The binder covers a largely helical surface of a helix-turn-helix transcriptional regulator from Comamonadaceae, where hydrophobic side chains lie among charged ones. It is a nanobody, numbered sequentially along its chain rather than by an antibody scheme.

Target sequence: MERTFSTSEEPTPEERAASSFRMLEAACREAGHFITGDGRVTDEAVAGLLGIAKDTLANWRAEGKGPRHYRIGIKGGRVTYRLDDLARWIESTRDDGPC

Starting design: QVQLVESGGGLVQAGGSLRLSCAASGNIFYANAWGWYRQTPGSQRELVATISALLRFIAGNTNYVDSVKGRFTISGDNAKNTVYLQMSSLKPEDTAVYYCNLKLFDPDLDEFYNYWGQGTQVTVSS

The predicted pose of the binder on its target:
Amino acid sequence: MERTFSTSEEPTPEERAASSFRMLEAACREAGHFITGDGRVTDEAVAGLLGIAKDTLANWRAEGKGPRHYRIGIKGGRVTYRLDDLARWIESTRDDGPC
Amino acid sequence: QVQLVESGGGLVQAGGSLRLSCAASGNIFYANAWGWYRQTPGSQRELVATISALLRFIAGNTNYVDSVKGRFTISGDNAKNTVYLQMSSLKPEDTAVYYCNLKLFDPDLDEFYNYWGQGTQVTVSS
Repeated sequence: MERTFSTSEEPTPEERAASSFRMLEAACREAGHFITGDGRVTDEAVAGLLGIAKDTLANWRAEGKGPRHYRIGIKGGRVTYRLDDLARWIESTRDDGPC
Repeated sequence: QVQLVESGGGLVQAGGSLRLSCAASGNIFYANAWGWYRQTPGSQRELVATISALLRFIAGNTNYVDSVKGRFTISGDNAKNTVYLQMSSLKPEDTAVYYCNLKLFDPDLDEFYNYWGQGTQVTVSS
């Protein structure tokens, strides 16, 4: 189904997450960030997309905050993020307005 | 169908303050970044300040051209779909037309578009 956002309707949380995923893909293309075949990016790319310092993102990981992350490889391996997890996390942190 | 409307410009003496506002109409759910730019006759439009909108200003990263650091502050209000430029310690060289910019993702086309306001004149007299 083609995704359409109407100016007269509020998107559902799932629709917002799906659109945010595609927005993150577009932002990666503009910035030249590599996206793996399974939709993963580096912590440097995530920091750039969020407009925060890489150290801030690392602190969030250490505090158990921020987007879900994965470690790949041997002990002390590289940190990766899935863009779909990032999109969902972004939408969970957005101020969607008061109840 | 997004439209940006700037307000708050005018005449002010050097050392004075002004607050510019930029309100968006239409759907800006996928706003990426807002910016303020300024332009004098015969010159290219200059970036003044930007603010990330991706996290709805919660962790917003700001950036300023060096000539305004410490004097100007960009901020946003999600409830009003509005960004502001608080200008303090104004100088005659700040005289320009100030333009609001919104970088917005269109989910139907998978593209970013930049929207611009009409501009508001700021004149700083010595």

All structures and effects on binding here are computed, not measured. Mutations are always in the binder, and each design is built from and compared with the best design so far.

Q: In CDR2, S52 grazes target L50, L54 contacts target M23, L50 and I90, and R56 lies against the like-charged target R94. Briefly: S to E at position 52, L to T at 54, R to N at 56, and binding?

A: No real effect is predicted, and the starting design stays. The pose shifts: E52 meets target G51, T54 keeps M23 and hydrogen-bonds to the L49 backbone, and N56 only brushes R94. Gains and losses may cancel.

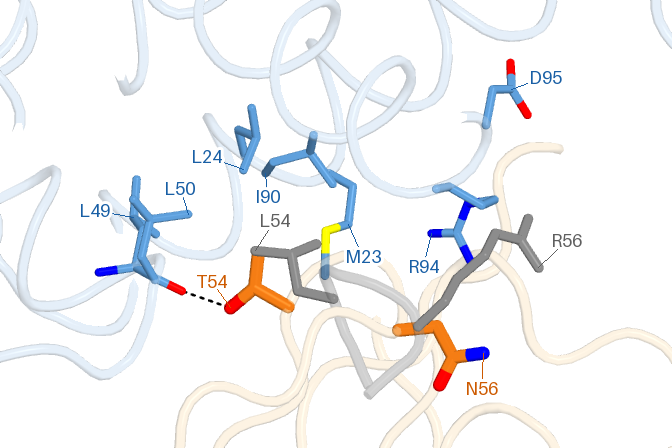
L to T at 54 and R to N at 56 near target M23, L49 and R94, with old side chains gray, new ones orange and target residues blue. In every panel, a dashed line is a polar contact in that particular model; the text counts only contacts that most of the models share.

Q: F105 in CDR3 rests against target R22 and M23. Evaluate F to R at position 105: better binder, worse binder, or equivalent?

A: A far worse binder, by prediction. The model cannot place it reliably. Arginine probably suits neither the positive R22 nor the nonpolar M23.

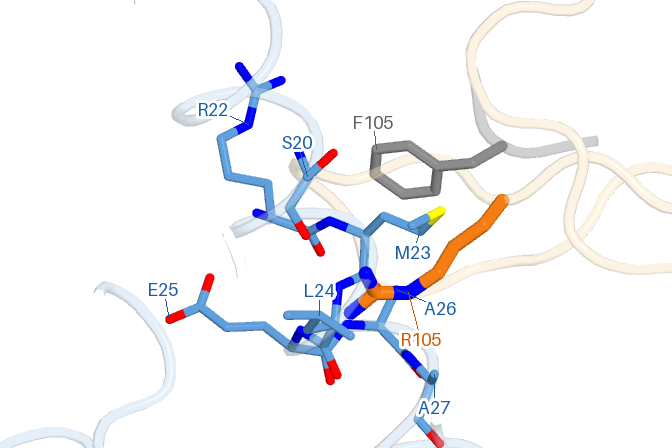
F to R at 105, laid onto the earlier pose, near target R22 and M23.

Q: The backbone of P107 in CDR3 hydrogen-bonds to target R22. Can the variant with P to A at position 107 out-bind the best design so far?

A: No, a tie is predicted, so proline stays. Alanine makes the same backbone bond, suggesting that the ring is dispensable.

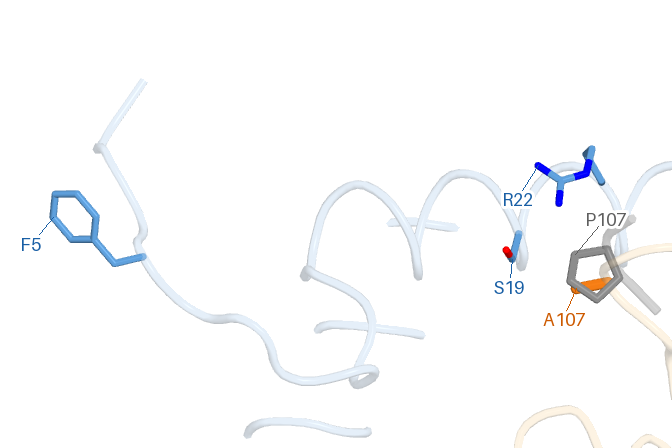
P to A at 107 near target S19 and R22.

Q: N27 in CDR1 skims target E9, while in CDR2, A53 skims target R94 and L55 contacts target L50 and W89. Do N to S at position 27, A to F at 53 and L to V at 55 make the association less stable?

A: Yes, the modelled association weakens. S27 and F53 find no lasting partner, and V55 keeps target W89 but trades L50 for I90. Shorter valine may fit less well, though its effect is not isolated.

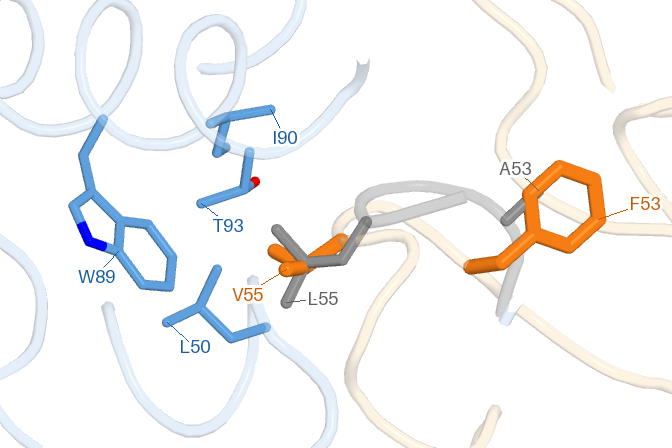
L to V at 55 and A to F at 53 near target L50, W89 and I90.

Q: L55 touches target L50 and W89, and F105 touches target R22 and M23. L to I at position 55 with F to Y at 105: good idea or bad idea for binding?

A: Bad idea; predicted binding drops. I55 loses target L50, Y105 adds A26, and the binder's D110 moves its salt bridge from target R22 to R29. Either mutation could be responsible, but both designs with a beta-branched residue at 55 lose L50.

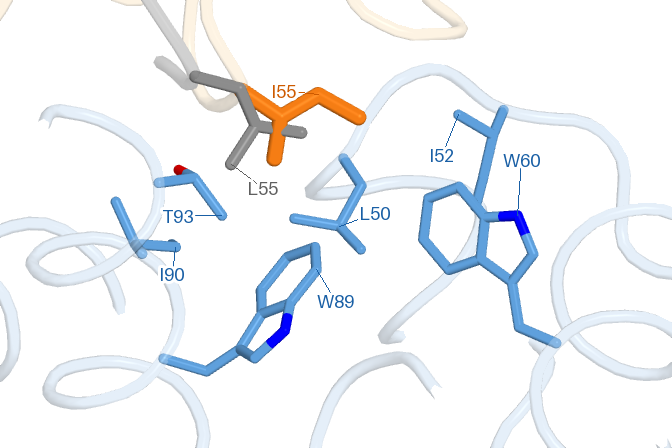
L to I at 55 near target L50 and W89.

Q: F29 in CDR1 contacts target P11 and R16, and its backbone hydrogen-bonds to target R94. How does F to L at position 29 change binding?

A: It boosts predicted binding, and this becomes the best design so far. L29 keeps target R16 and the bond to R94. No new contact explains the gain; the smaller side chain may simply fit more easily.

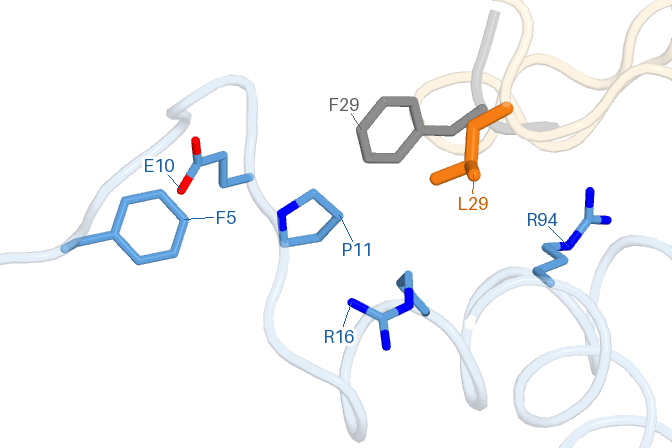
F to L at 29 near target P11, R16 and R94.

Q: Y30 in CDR1 lies against target S19. Briefly: Y to V at position 30 and binding?

A: It sharply impairs predicted binding, and no dependable pose emerges. Valine probably lacks the reach and broad face of the aromatic ring.

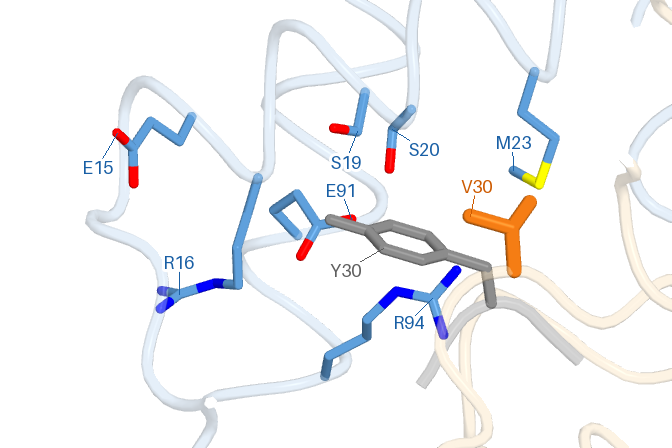
Y to V at 30, laid onto the earlier pose, near target R16 and S19.

Q: L29 meets target R16 and R94, L55 meets target L50 and W89, and F105 meets target R22, M23 and A26. Evaluate L to F at position 29, L to G at 55 and F to W at 105: better, worse, or equivalent?

A: Far worse in the prediction, with the binder's placement uncertain. Besides the reversal at 29, glycine removes a hydrophobic side chain and tryptophan may crowd the helix. Their shares cannot be separated.

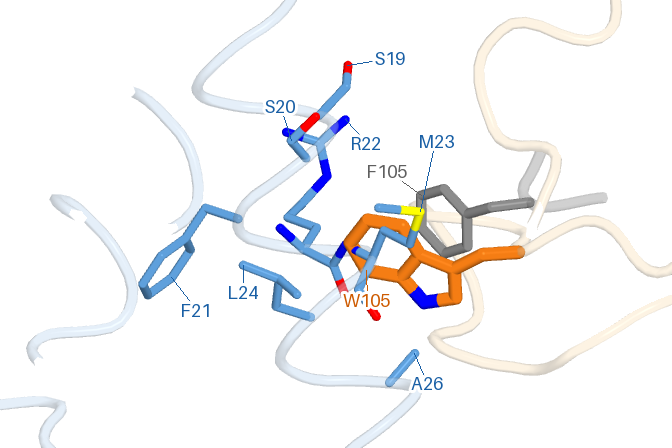
F to W at 105, laid onto the earlier pose, near target R22, M23 and A26.

Q: L29 meets target R16 and R94, and F112 in CDR3 spans target M23, A26, A27 and E30. Can L to F at position 29 with F to I at 112 out-bind the best design so far?

A: No, it is predicted to fall short. F29 lacks the bond to target R94, and I112 reaches only A26 and A27. Reduced coverage may matter, but F29 is already the less favored residue.

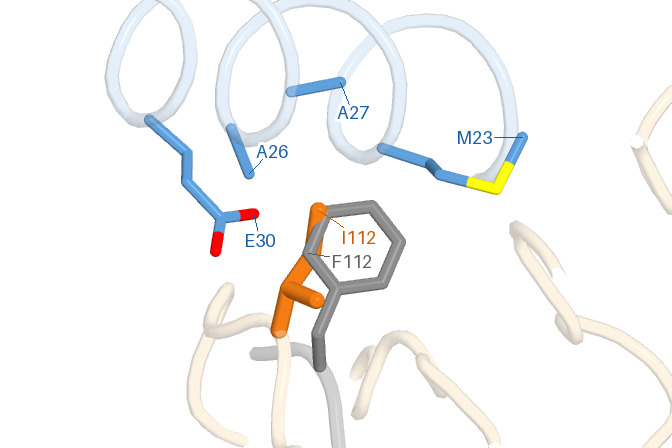
F to I at 112 near target M23, A26, A27 and E30.

Q: S52 hydrogen-bonds to the backbone of target L50, and R56 lies along target R94 and bonds to its backbone. Do S to N at position 52 and R to Q at 56 make the association less stable?

A: No, the computed association becomes more stable, and both mutations carry forward. N52 bonds to the backbones of target L49 and L50, while Q56 still touches R94. Extra hydrogen bonding and relief of charge repulsion may both help.

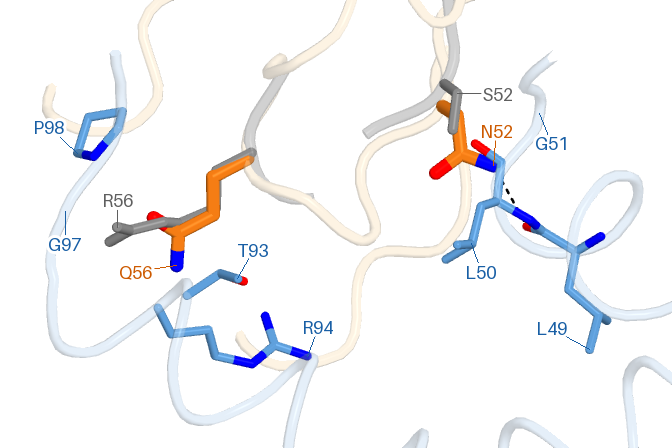
R to Q at 56 and S to N at 52 near target L49, L50 and R94.

Q: Q56 touches target R94, and K103 in CDR3 forms a salt bridge with target E30. Q to R at position 56 with K to N at 103: good idea or bad idea?

A: Bad idea; expected binding drops steeply. R56 gains a salt bridge with target D96, but N103 has no steady partner. The lost pairing with E30 is a plausible cause, along with renewed positive charge beside R94.

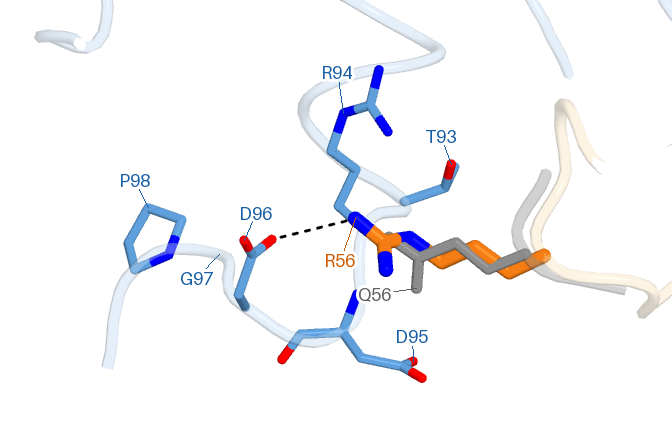
Q to R at 56 near target T93, R94 and D96.

Q: P107 bonds through its backbone to target R22. How does P to E at position 107 change binding?

A: It leaves predicted binding about as is, and is not kept. E107 retains that bond and adds one to target S19, perhaps gaining little because water competes for such polar groups.

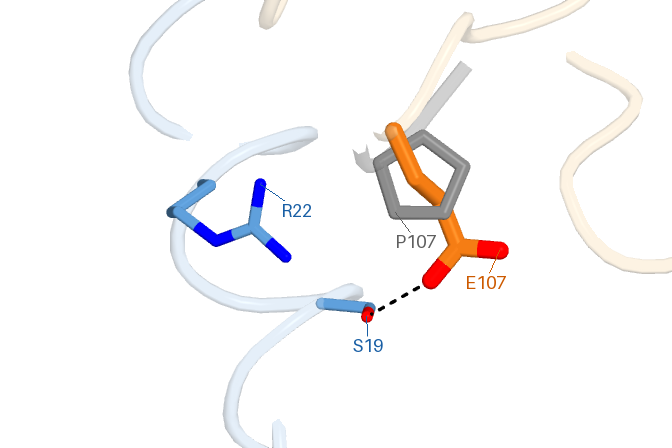
P to E at 107 near target S19 and R22.

Q: L29 contacts target P11, R16 and R94, Q56 contacts target R94, and F112 spans target M23, A26, A27 and E30. Briefly: L to F at position 29, Q to R at 56, F to L at 112, and binding?

A: They impair it in the model. F29 keeps only target R16, R56 has no stable contact, and L112 loses M23 and E30, as isoleucine does. Any of these could contribute.

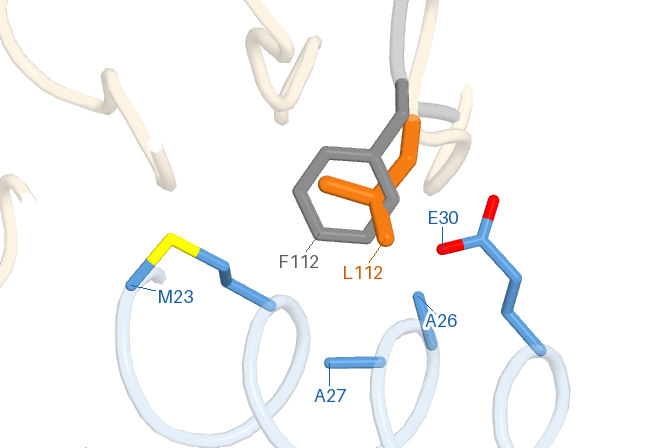
F to L at 112 near target M23, A26, A27 and E30.

Q: In CDR2, L55 sits against target L50, W60 and W89, and I58 against target P98. Evaluate L to W at position 55 with I to L at 58: better, worse, or equivalent?

A: A much worse predicted binder. W55 touches target L50, W89, I90 and T93, while L58 loses steady contact. The contacts do not clearly explain so large a drop, though tryptophan may be too bulky.

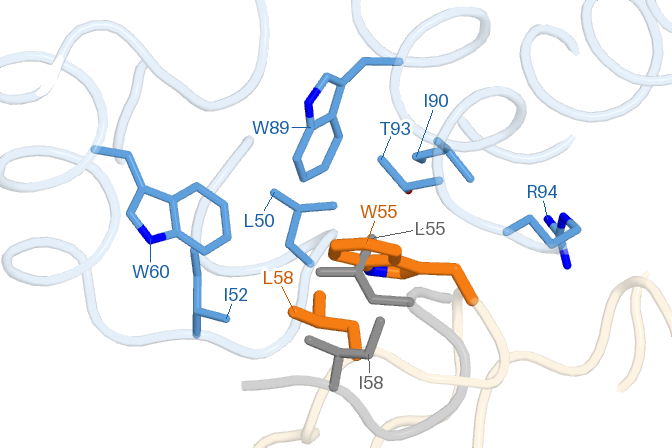
L to W at 55 and I to L at 58 near target L50, W89, I90 and T93.

Q: L54 touches target M23, and D110 in CDR3 forms a salt bridge with target R22. Can L to E at position 54 with D to N at 110 out-bind the best design so far?

A: No, it is predicted to fall far short, with no trustworthy pose. Putting a charge on a hydrophobic patch and removing the partner of R22 could each be costly.

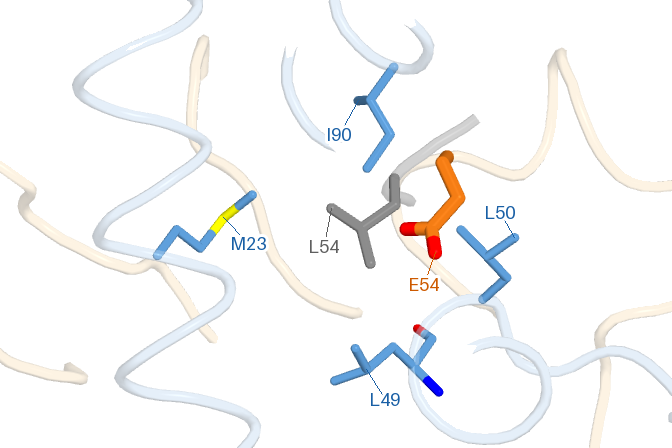
L to E at 54, laid onto the earlier pose, near target M23, L50 and I90.

Q: N32 in CDR1 has no steady contact, I58 touches target P98, and the P107 backbone bonds to target R22. Do N to L at position 32, I to R at 58 and P to E at 107 make the association less stable?

A: No, predicted stability rises, and all three carry forward. R58 hydrogen-bonds to the side chain and backbone of target T93, E107 bonds to S19, and L32 has no regular partner. Since E107 alone is neutral, R58 is a plausible source of the gain, but it is not isolated.

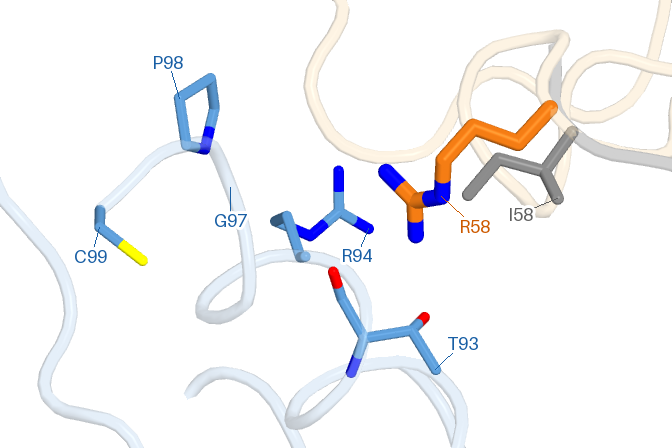
I to R at 58 near target T93 and P98.

Q: N52 hydrogen-bonds to the backbone of target L49 and touches L50. N to I at position 52: good idea or bad idea?

A: Bad idea; modelled binding falls sharply. I52 still touches target L50, but its side chain cannot hydrogen-bond, and the binder's R58 loses its bond to the target T93 backbone. A polar side chain here probably helps seat CDR2.

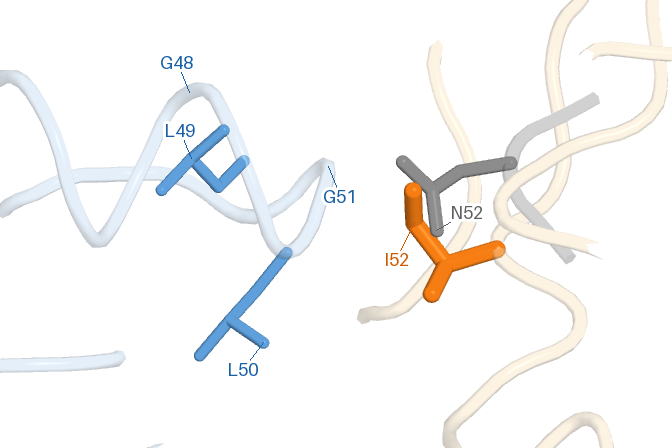
N to I at 52 near target L49 and L50.

The best design overall carries L29, L32, N52, Q56, R58 and E107. It is predicted to bind far better than the start, with a confidently modelled interface.

Final design: QVQLVESGGGLVQAGGSLRLSCAASGNILYALAWGWYRQTPGSQRELVATINALLQFRAGNTNYVDSVKGRFTISGDNAKNTVYLQMSSLKPEDTAVYYCNLKLFDEDLDEFYNYWGQGTQVTVSS

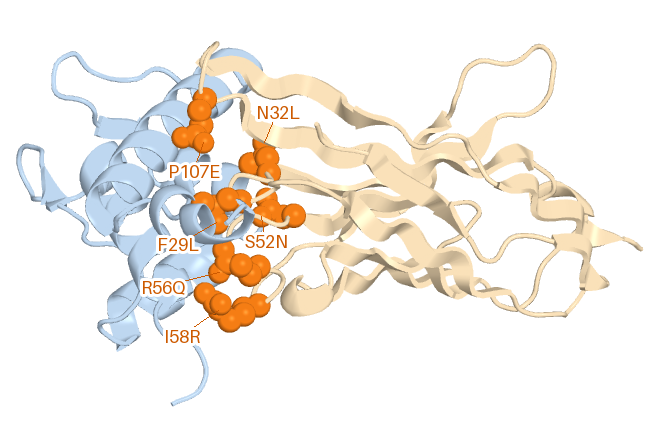
The final complex, with the target pale blue, the binder pale orange and side chains that differ from the start as orange spheres.

The predictions favor a hydrophobic center: binder F105 and F112 over target M23 and A26, and leucines at 54 and 55 against target L50, with L55 also reaching W89. In CDR1, they favor leucine at 29 beside target R16 and tyrosine at 30 beside S19.

Around that center, they favor matched polar partners: binder N52 at the target L49 backbone, neutral Q56 beside R94, R58 at T93, K103 opposite E30 and D110 opposite R22. Position 107 tolerates proline, alanine or glutamate.

The clearest things to avoid are arginine at 105, valine at 30 and isoleucine at 52. Designs that replace L55 or F112, or remove the charge at 103 or 110, are also predicted to bind worse, although those mutations always come with others.